Scientist: The starting design is a nanobody against the transcriptional antiterminator Rof from a Flavobacteriales bacterium.

Target: MSDYDPIDCSLYDRYEAAATLRQLVELRLTDGTLRTGRIRDLQVRDKVEWMVLDQTPDIRLDMISEMRILM

Starting design: QVQLVESGGGLVQAGGSLRLSCAASGLTVSTSSMGWFRQAPGKEREFVAAILRSGRLIYADSVKGRFTISRDNSKNTQYLQMNSLKPEDTAVYYCAATLFSSRPSPDGGDYWGQGTQVTVSS

Predicted structure:
Amino acid sequence: MSDYDPIDCSLYDRYEAAATLRQLVELRLTDGTLRTGRIRDLQVRDKVEWMVLDQTPDIRLDMISEMRILM
Amino acid sequence: QVQLVESGGGLVQAGGSLRLSCAASGLTVSTSSMGWFRQAPGKEREFVAAILRSGRLIYADSVKGRFTISRDNSKNTQYLQMNSLKPEDTAVYYCAATLFSSRPSPDGGDYWGQGTQVTVSS
Repeated sequence: MSDYDPIDCSLYDRYEAAATLRQLVELRLTDGTLRTGRIRDLQVRDKVEWMVLDQTPDIRLDMISEMRILM
Repeated sequence: QVQLVESGGGLVQAGGSLRLSCAASGLTVSTSSMGWFRQAPGKEREFVAAILRSGRLIYADSVKGRFTISRDNSKNTQYLQMNSLKPEDTAVYYCAATLFSSRPSPDGGDYWGQGTQVTVSS
């Protein structure tokens, strides 16, 4: 298994805030693809951090290059 | 199982104050992200205030300086102190919680109370 470094606390805080505020977000992944959804959970599985969205597969937090609040 | 029960709503004149309470069971307020939302007739539910797990406070611009969110860990309760109330604050106010499963909790997700009516007369 590859090592995983947790993301910055300030970035984690941004994801937590968006979930708590029930915001619709757009995520740009490191491969350039876009995902849209509401964050339903933040999880740690096998020392890797994941974002659970309501209509897409879970996303590793280190694979997100940008988050934008859509409303 | 998670339950959120709001209280403290009512009728108040403009300029007045109310304090809303949200008693929680099935979660711990000090380690949960908690908040308040409101919905006026004919409008979408909107964010009012939140306290994150980190302790960070977030307020909607329309309530900054007038509303204060807090929690009392010994009573497992969060509060919304509403001062300088305006008629446009009239709404059903909902307590909300987000549980994160970053530890071994299988019940991550969003939770809502049933709401409490706040009516501000001019």

How does it sit?

Colleague: Its CDR1 and CDR2 loops face a helical stretch of the target. Binder S33 hydrogen-bonds to target E16 and T20, while binder R53 and R56 form salt bridges with E16 and D13. CDR3 reaches the target strand carrying D41, L42 and Q43, and framework aromatics lie against target L21 and loop residue R22. Numbering is sequential along each chain, not by an antibody scheme. All structures and effects on binding here are computed by a model, not measured.

Scientist: What happens with L52W in CDR2 and D110E in CDR3?

Colleague: Predicted affinity decreases. Binder L52 rests against target A17 and T20, and binder D110 pairs with target R22 and R40. The variant has no dependable pose, so its contacts are unknown. Tryptophan may be too bulky, or the longer glutamate may misplace the charge.

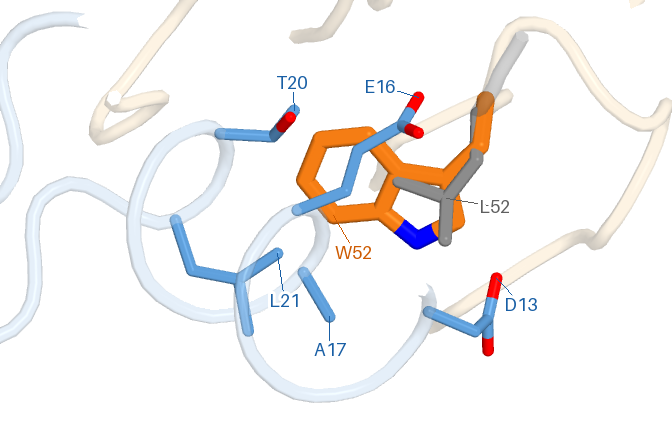
L52W, overlaid on the earlier pose near target E16, A17 and T20, with the old side chain gray, the new one orange and target residues blue. The close-ups each come from a single predicted structure, whose polar contacts are dashed; the description keeps to bonds found in a majority of the models.

Scientist: And G109I, in CDR3?

Colleague: It is less likely to bind, by the model. The glycine only grazes target R40, and the variant cannot be placed confidently. A branched side chain may restrict a backbone that needs to bend here.

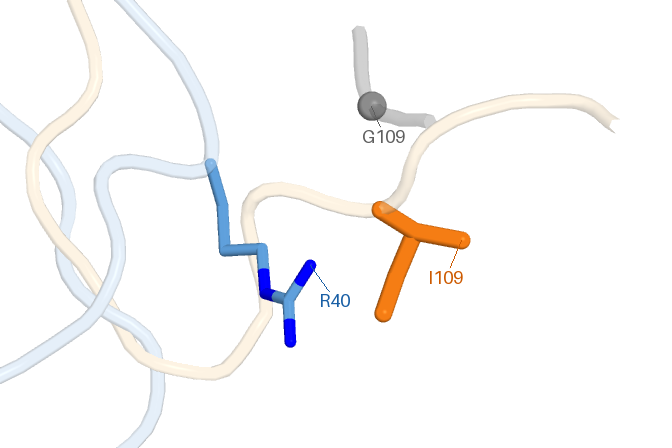
G109I beside target R40, overlaid on the earlier pose.

Scientist: How about S33I, A50G and G108D, one in each CDR?

Colleague: Together they lower predicted affinity, and the pose becomes uncertain. Isoleucine lacks the hydroxyl that binder S33 offers target E16 and T20. Binder A50 lies lightly against target T20 and L21, and G108 against R40 and D41. The lost hydroxyl is a plausible cause, but any of these replacements could contribute.

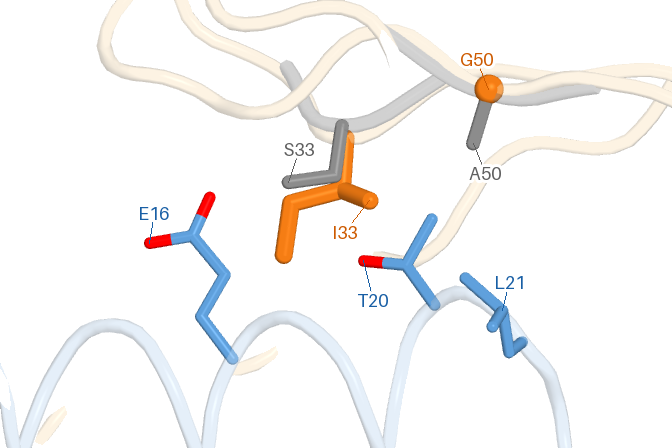
S33I and A50G near target E16, T20 and L21, overlaid on the earlier pose.

Scientist: What does R53N do by itself in CDR2?

Colleague: The model makes it less likely to bind. The arginine meets target E16 through packing, a salt bridge and a backbone hydrogen bond. Asparagine is shorter and neutral, so it cannot form that bridge, and no convincing pose emerges.

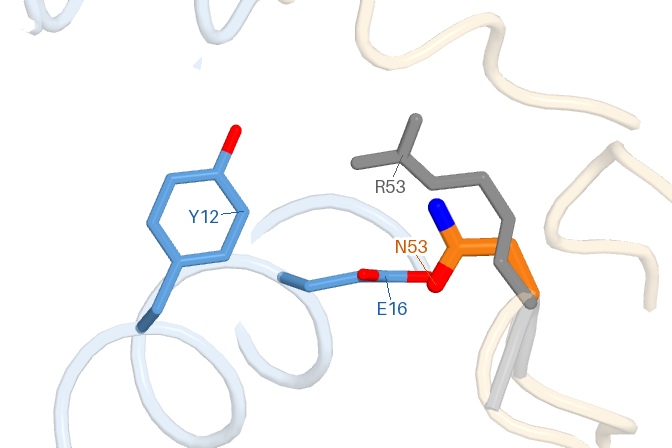
R53N near target Y12 and E16, overlaid on the earlier pose.

Scientist: And F100P in CDR3?

Colleague: Predicted affinity falls. Binder F100 spans target E16 and A19 on the helix and D41 and L42 on the strand. Proline removes the aromatic surface and constrains the backbone, either of which could explain why the variant finds no reliable placement.

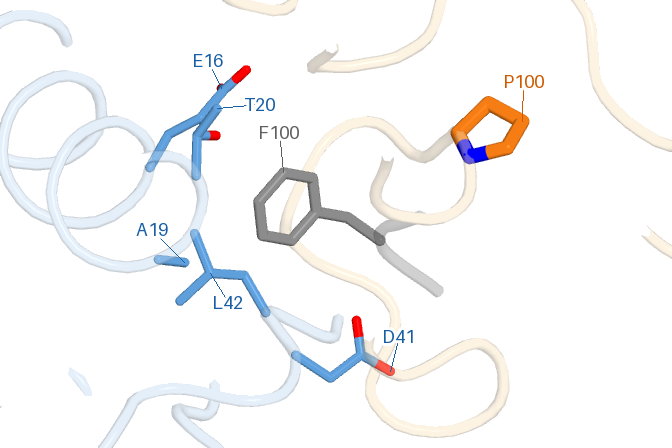
F100P among target E16, A19, D41 and L42, overlaid on the earlier pose.

Scientist: What about R53I?

Colleague: Predicted affinity is essentially unchanged, so the start remains the working design. Isoleucine hardly reaches target E16, and the binder also loses hydrogen bonds from S33 to E16 and A97 to R22, plus R56's bridge to D13. However, binder S102 now hydrogen-bonds to target Y12 and the L42 backbone and leans on Q43, which may compensate. Lost charge alone therefore cannot account for the asparagine result.

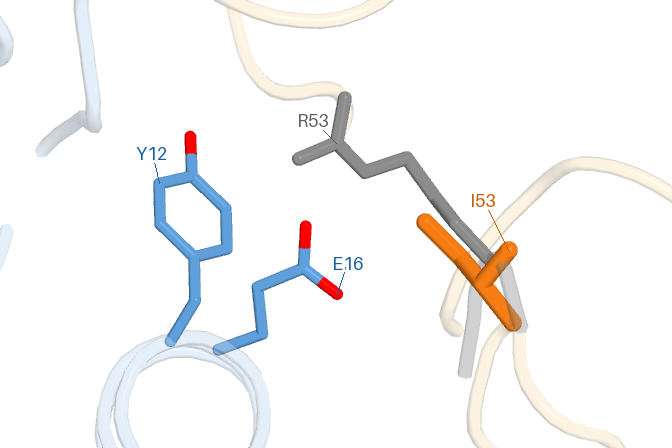
R53I beside target Y12 and E16.

Scientist: Take S33G in CDR1 with Y111F in CDR3.

Colleague: That variant is less likely to bind, by the model, and its pose is unresolved. Glycine gives up the serine's hydrogen bonds to target E16 and T20. Binder Y111 bonds to target R22 through its backbone, which phenylalanine retains. That casts suspicion on position 33 without isolating it.

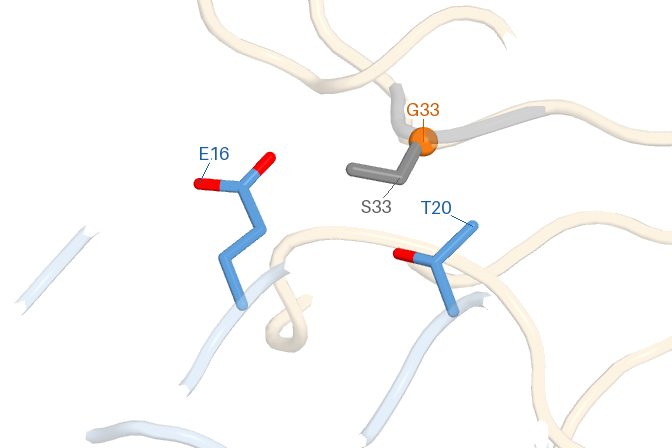
S33G near target E16 and T20, overlaid on the earlier pose.

Scientist: How do S54R in CDR2 and T98V in CDR3 fare?

Colleague: Predicted affinity increases greatly, and this becomes the working design. Where serine only brushes target D13 and E16, binder R54 forms a salt bridge with D13 and lies along C9 and Y12. Binder V98 trades threonine's hydrogen bond to target R22 for packing against T20. The pose shifts, bringing binder R53 to target D41 and the L42 backbone, and binder L99 to A19, while F37 leaves L21 and R22. A long positive side chain suits this acidic helix, and valine suits threonine's methyl group, but the credit belongs to the pair.

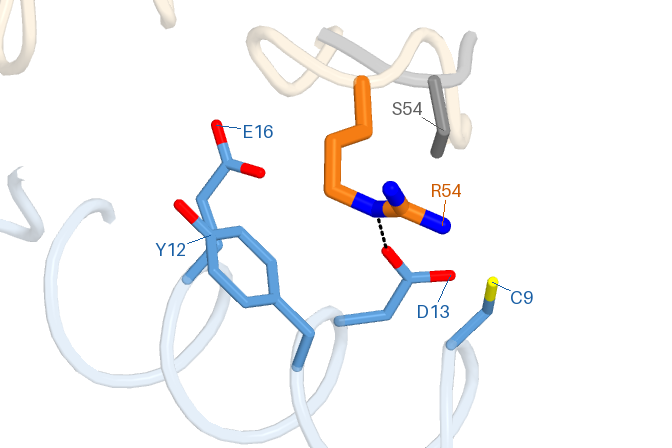
S54R with target C9, Y12, D13 and E16.

Scientist: From there, what does I58M do in CDR2?

Colleague: It is much less likely to bind, by the model. Methionine keeps isoleucine's contact with target A17 and adds L21, and binder F37 returns to L21 and R22. But binder R56 loses its packing and salt bridge with target D13. That loss may matter, though the contacts don't clearly explain so large a drop.

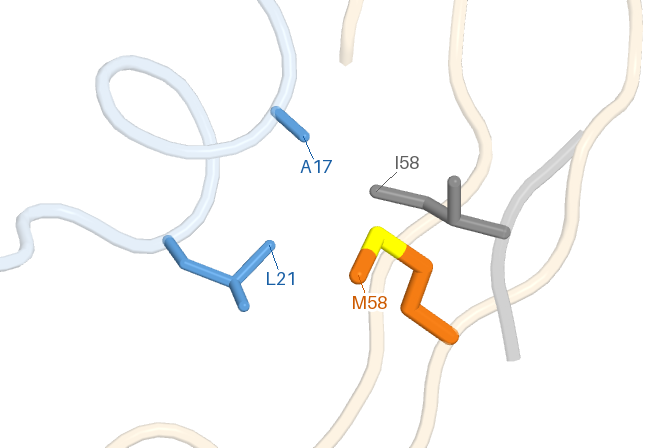
I58M beside target A17 and L21.

Scientist: And A50Y with R54Q, both in CDR2?

Colleague: Predicted affinity drops sharply, with no trustworthy pose. Glutamine cannot reproduce binder R54's salt bridge to target D13. Tyrosine also puts a large ring where alanine just reaches target T20. Lost charge, crowding or both could be responsible.

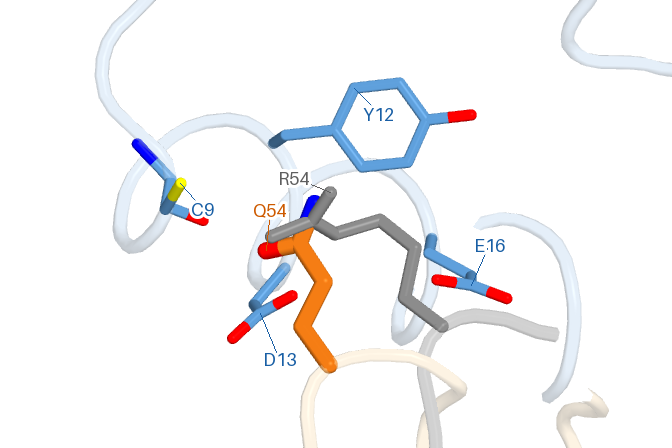
R54Q near target C9, Y12, D13 and E16.

Scientist: Suppose R54S is combined with L99R and D110T in CDR3.

Colleague: The variant is less likely to bind, by the model. Binder S54 gives up target C9 and Y12 and the bridge to D13. Binder R99 abandons leucine's packing on E16 and A19 and merely skims D41. Binder T110 holds R22 through a hydrogen bond and packing instead of a salt bridge. The pose moves, and binder R53 releases D41 and L42. The result fits a useful role for R54 without proving it.

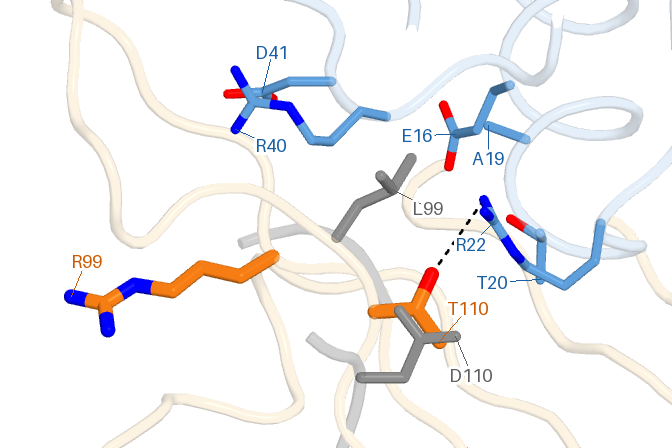
L99R and D110T with target E16, A19, R22 and D41.

Scientist: What about R53H alone?

Colleague: There is a large decrease in predicted affinity. Histidine still hydrogen-bonds to target E16, but arginine's salt bridges to E16 and D41 and its bond to the L42 backbone disappear. As the pose shifts, binder S33 loses its hydrogen bond to T20, and binder R54 its packing on Y12. Since isoleucine is tolerated in the starting design, I infer that this position's effect depends partly on how its neighbors settle.

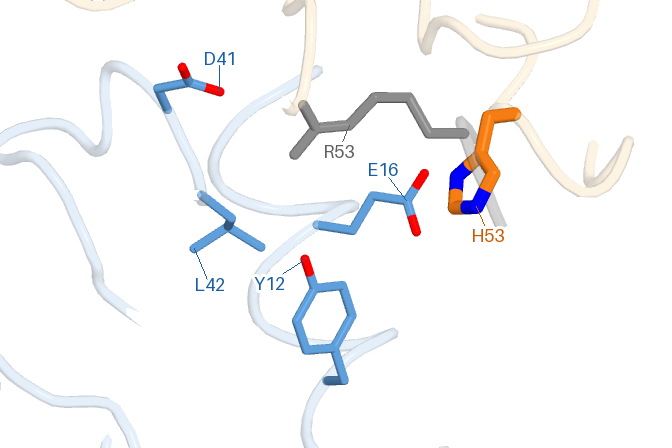
R53H near target Y12, E16, D41 and L42.

Scientist: And D110F alone?

Colleague: It is more likely to bind, by the model, and is carried forward. The aspartate's salt bridge with target R22 gives way to phenylalanine packing against T20 and R22. An aromatic face can lie along arginine, and is less costly to remove from water than a charge, which may explain the gain. In the shifted pose, binder S33 regains its bond to E16, and binder F37 and I58 reach L21. Binder R53 lets go of D41 and L42, so those links appear dispensable.

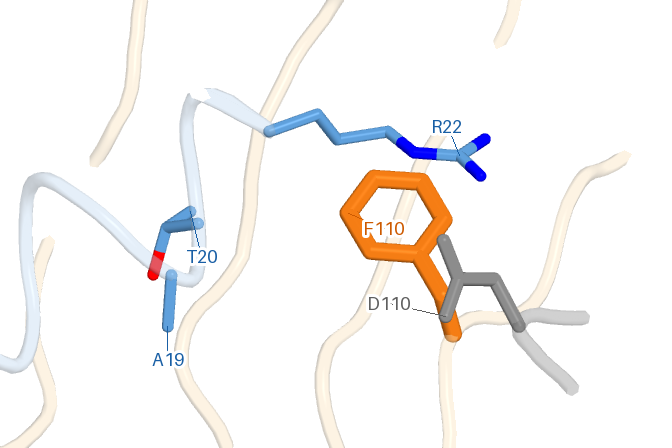
D110F with target A19, T20 and R22.

Scientist: What follows from S33I with L52G?

Colleague: Predicted affinity decreases steeply, and the model cannot settle on a pose. Binder S33's hydroxyl bonds to target E16 and T20, while binder L52 now covers D13, E16 and A17. The pair removes both polar anchoring and nonpolar cover from the same helix face, and their effects cannot be separated.

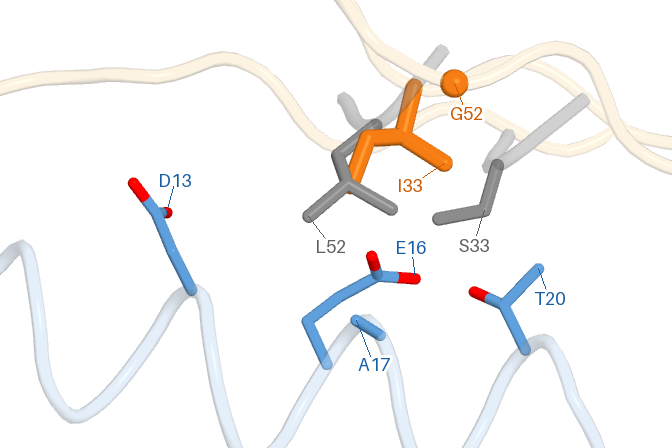
S33I and L52G near target D13, E16, A17 and T20.

Scientist: How about S33D, R53S and I58F?

Colleague: That variant is far less likely to bind, by the model, and also lacks a credible pose. It puts a negative charge near target E16 while removing the arginine that pairs with E16, so repulsion is a reasonable suspect. Phenylalanine also changes the shape presented to target A17 and L21, with an unknown effect.

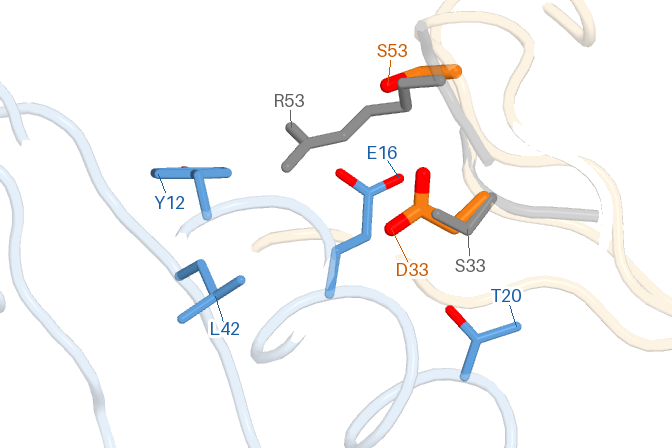
S33D and R53S near target Y12, E16 and T20, overlaid on the earlier pose.

Scientist: And R54T with R103W and F110Y in CDR3?

Colleague: Predicted affinity goes down substantially. Binder T54 loses arginine's hold on target C9 and its bridge to D13. Binder R103 only skirts target Q43 and R45, and tryptophan makes no lasting contact. Binder Y110 stays against R22 but exchanges packing on T20 for a hydrogen bond to its backbone. Position 54 loses the most obvious interactions, though the others may share the blame.

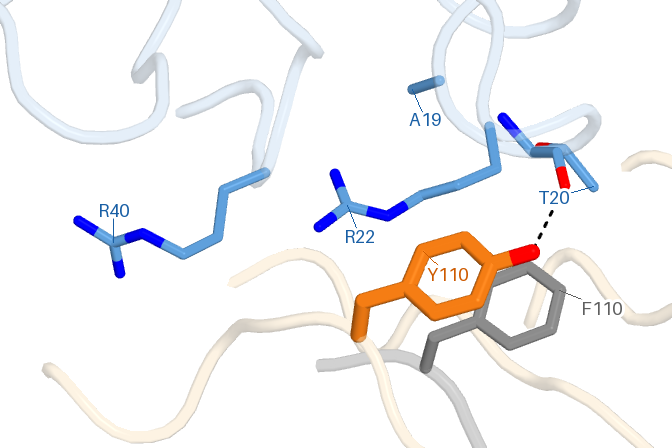
F110Y with target A19, T20, R22 and R40.

Scientist: What do T31D in CDR1, I58Y and P104S in CDR3 give?

Colleague: Predicted affinity increases, and all are kept. Binder Y58 rests on target A17 without isoleucine's contact to L21, and binder S101 gains packing on Q43. Positions 31 and 104 have no stable target contact before or after. Serine might relax CDR3, but the contacts leave the gain largely unexplained.

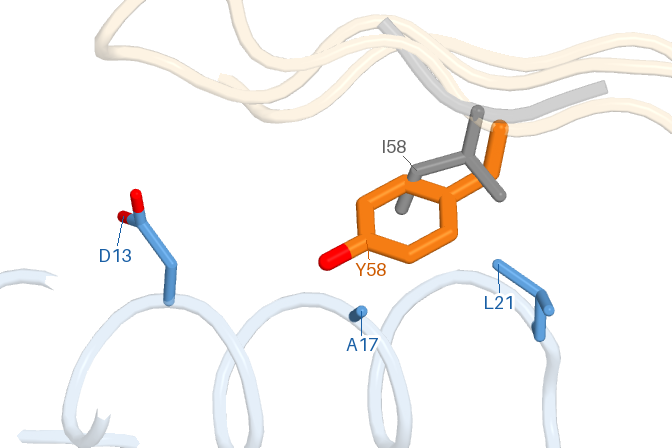
I58Y near target D13, A17 and L21.

Scientist: Which design is best overall?

Colleague: That last variant, carrying T31D, S54R, I58Y, T98V, P104S and D110F. Its modelled interface is confident, and it is far more likely to bind than the start, by the model.

Final design: QVQLVESGGGLVQAGGSLRLSCAASGLTVSDSSMGWFRQAPGKEREFVAAILRRGRLYYADSVKGRFTISRDNSKNTQYLQMNSLKPEDTAVYYCAAVLFSSRSSPDGGFYWGQGTQVTVSS

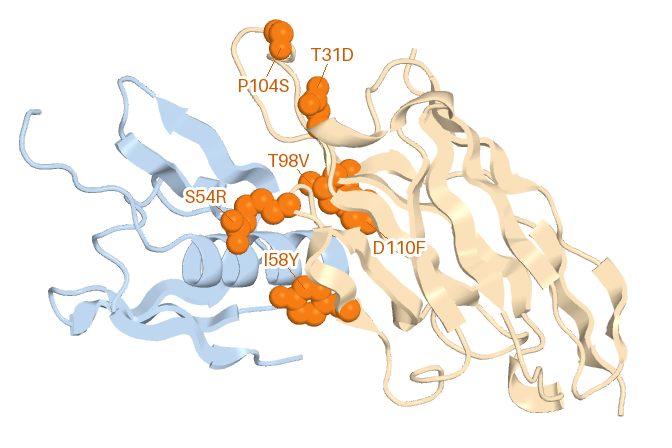
The final complex, with the target pale blue, the binder pale orange and side chains that differ from the start as orange spheres.

Scientist: So what does this target want from a binder?

Colleague: The predictions favor positive and small polar side chains against the acidic helix: binder R54 at target D13, R53 at E16, and S33 bonding to E16 and T20. Around them they favor nonpolar packing, with binder L52 over the helix, V98 on T20 and F100 between helix and strand, where S101 bonds to D41. Target L21 and R22 suit aromatic cover from binder F37, F47, F110 and W112, and phenylalanine at 110 is preferred to a salt-bridging aspartate. Tyrosine at 58 is accommodated against A17, though its own contribution is unknown.

The single replacements argue against asparagine or histidine at 53, methionine at 58, proline at 100 and isoleucine at 109. The predictions also discourage replacing S33, L52 or R54, although that evidence comes only from combined replacements.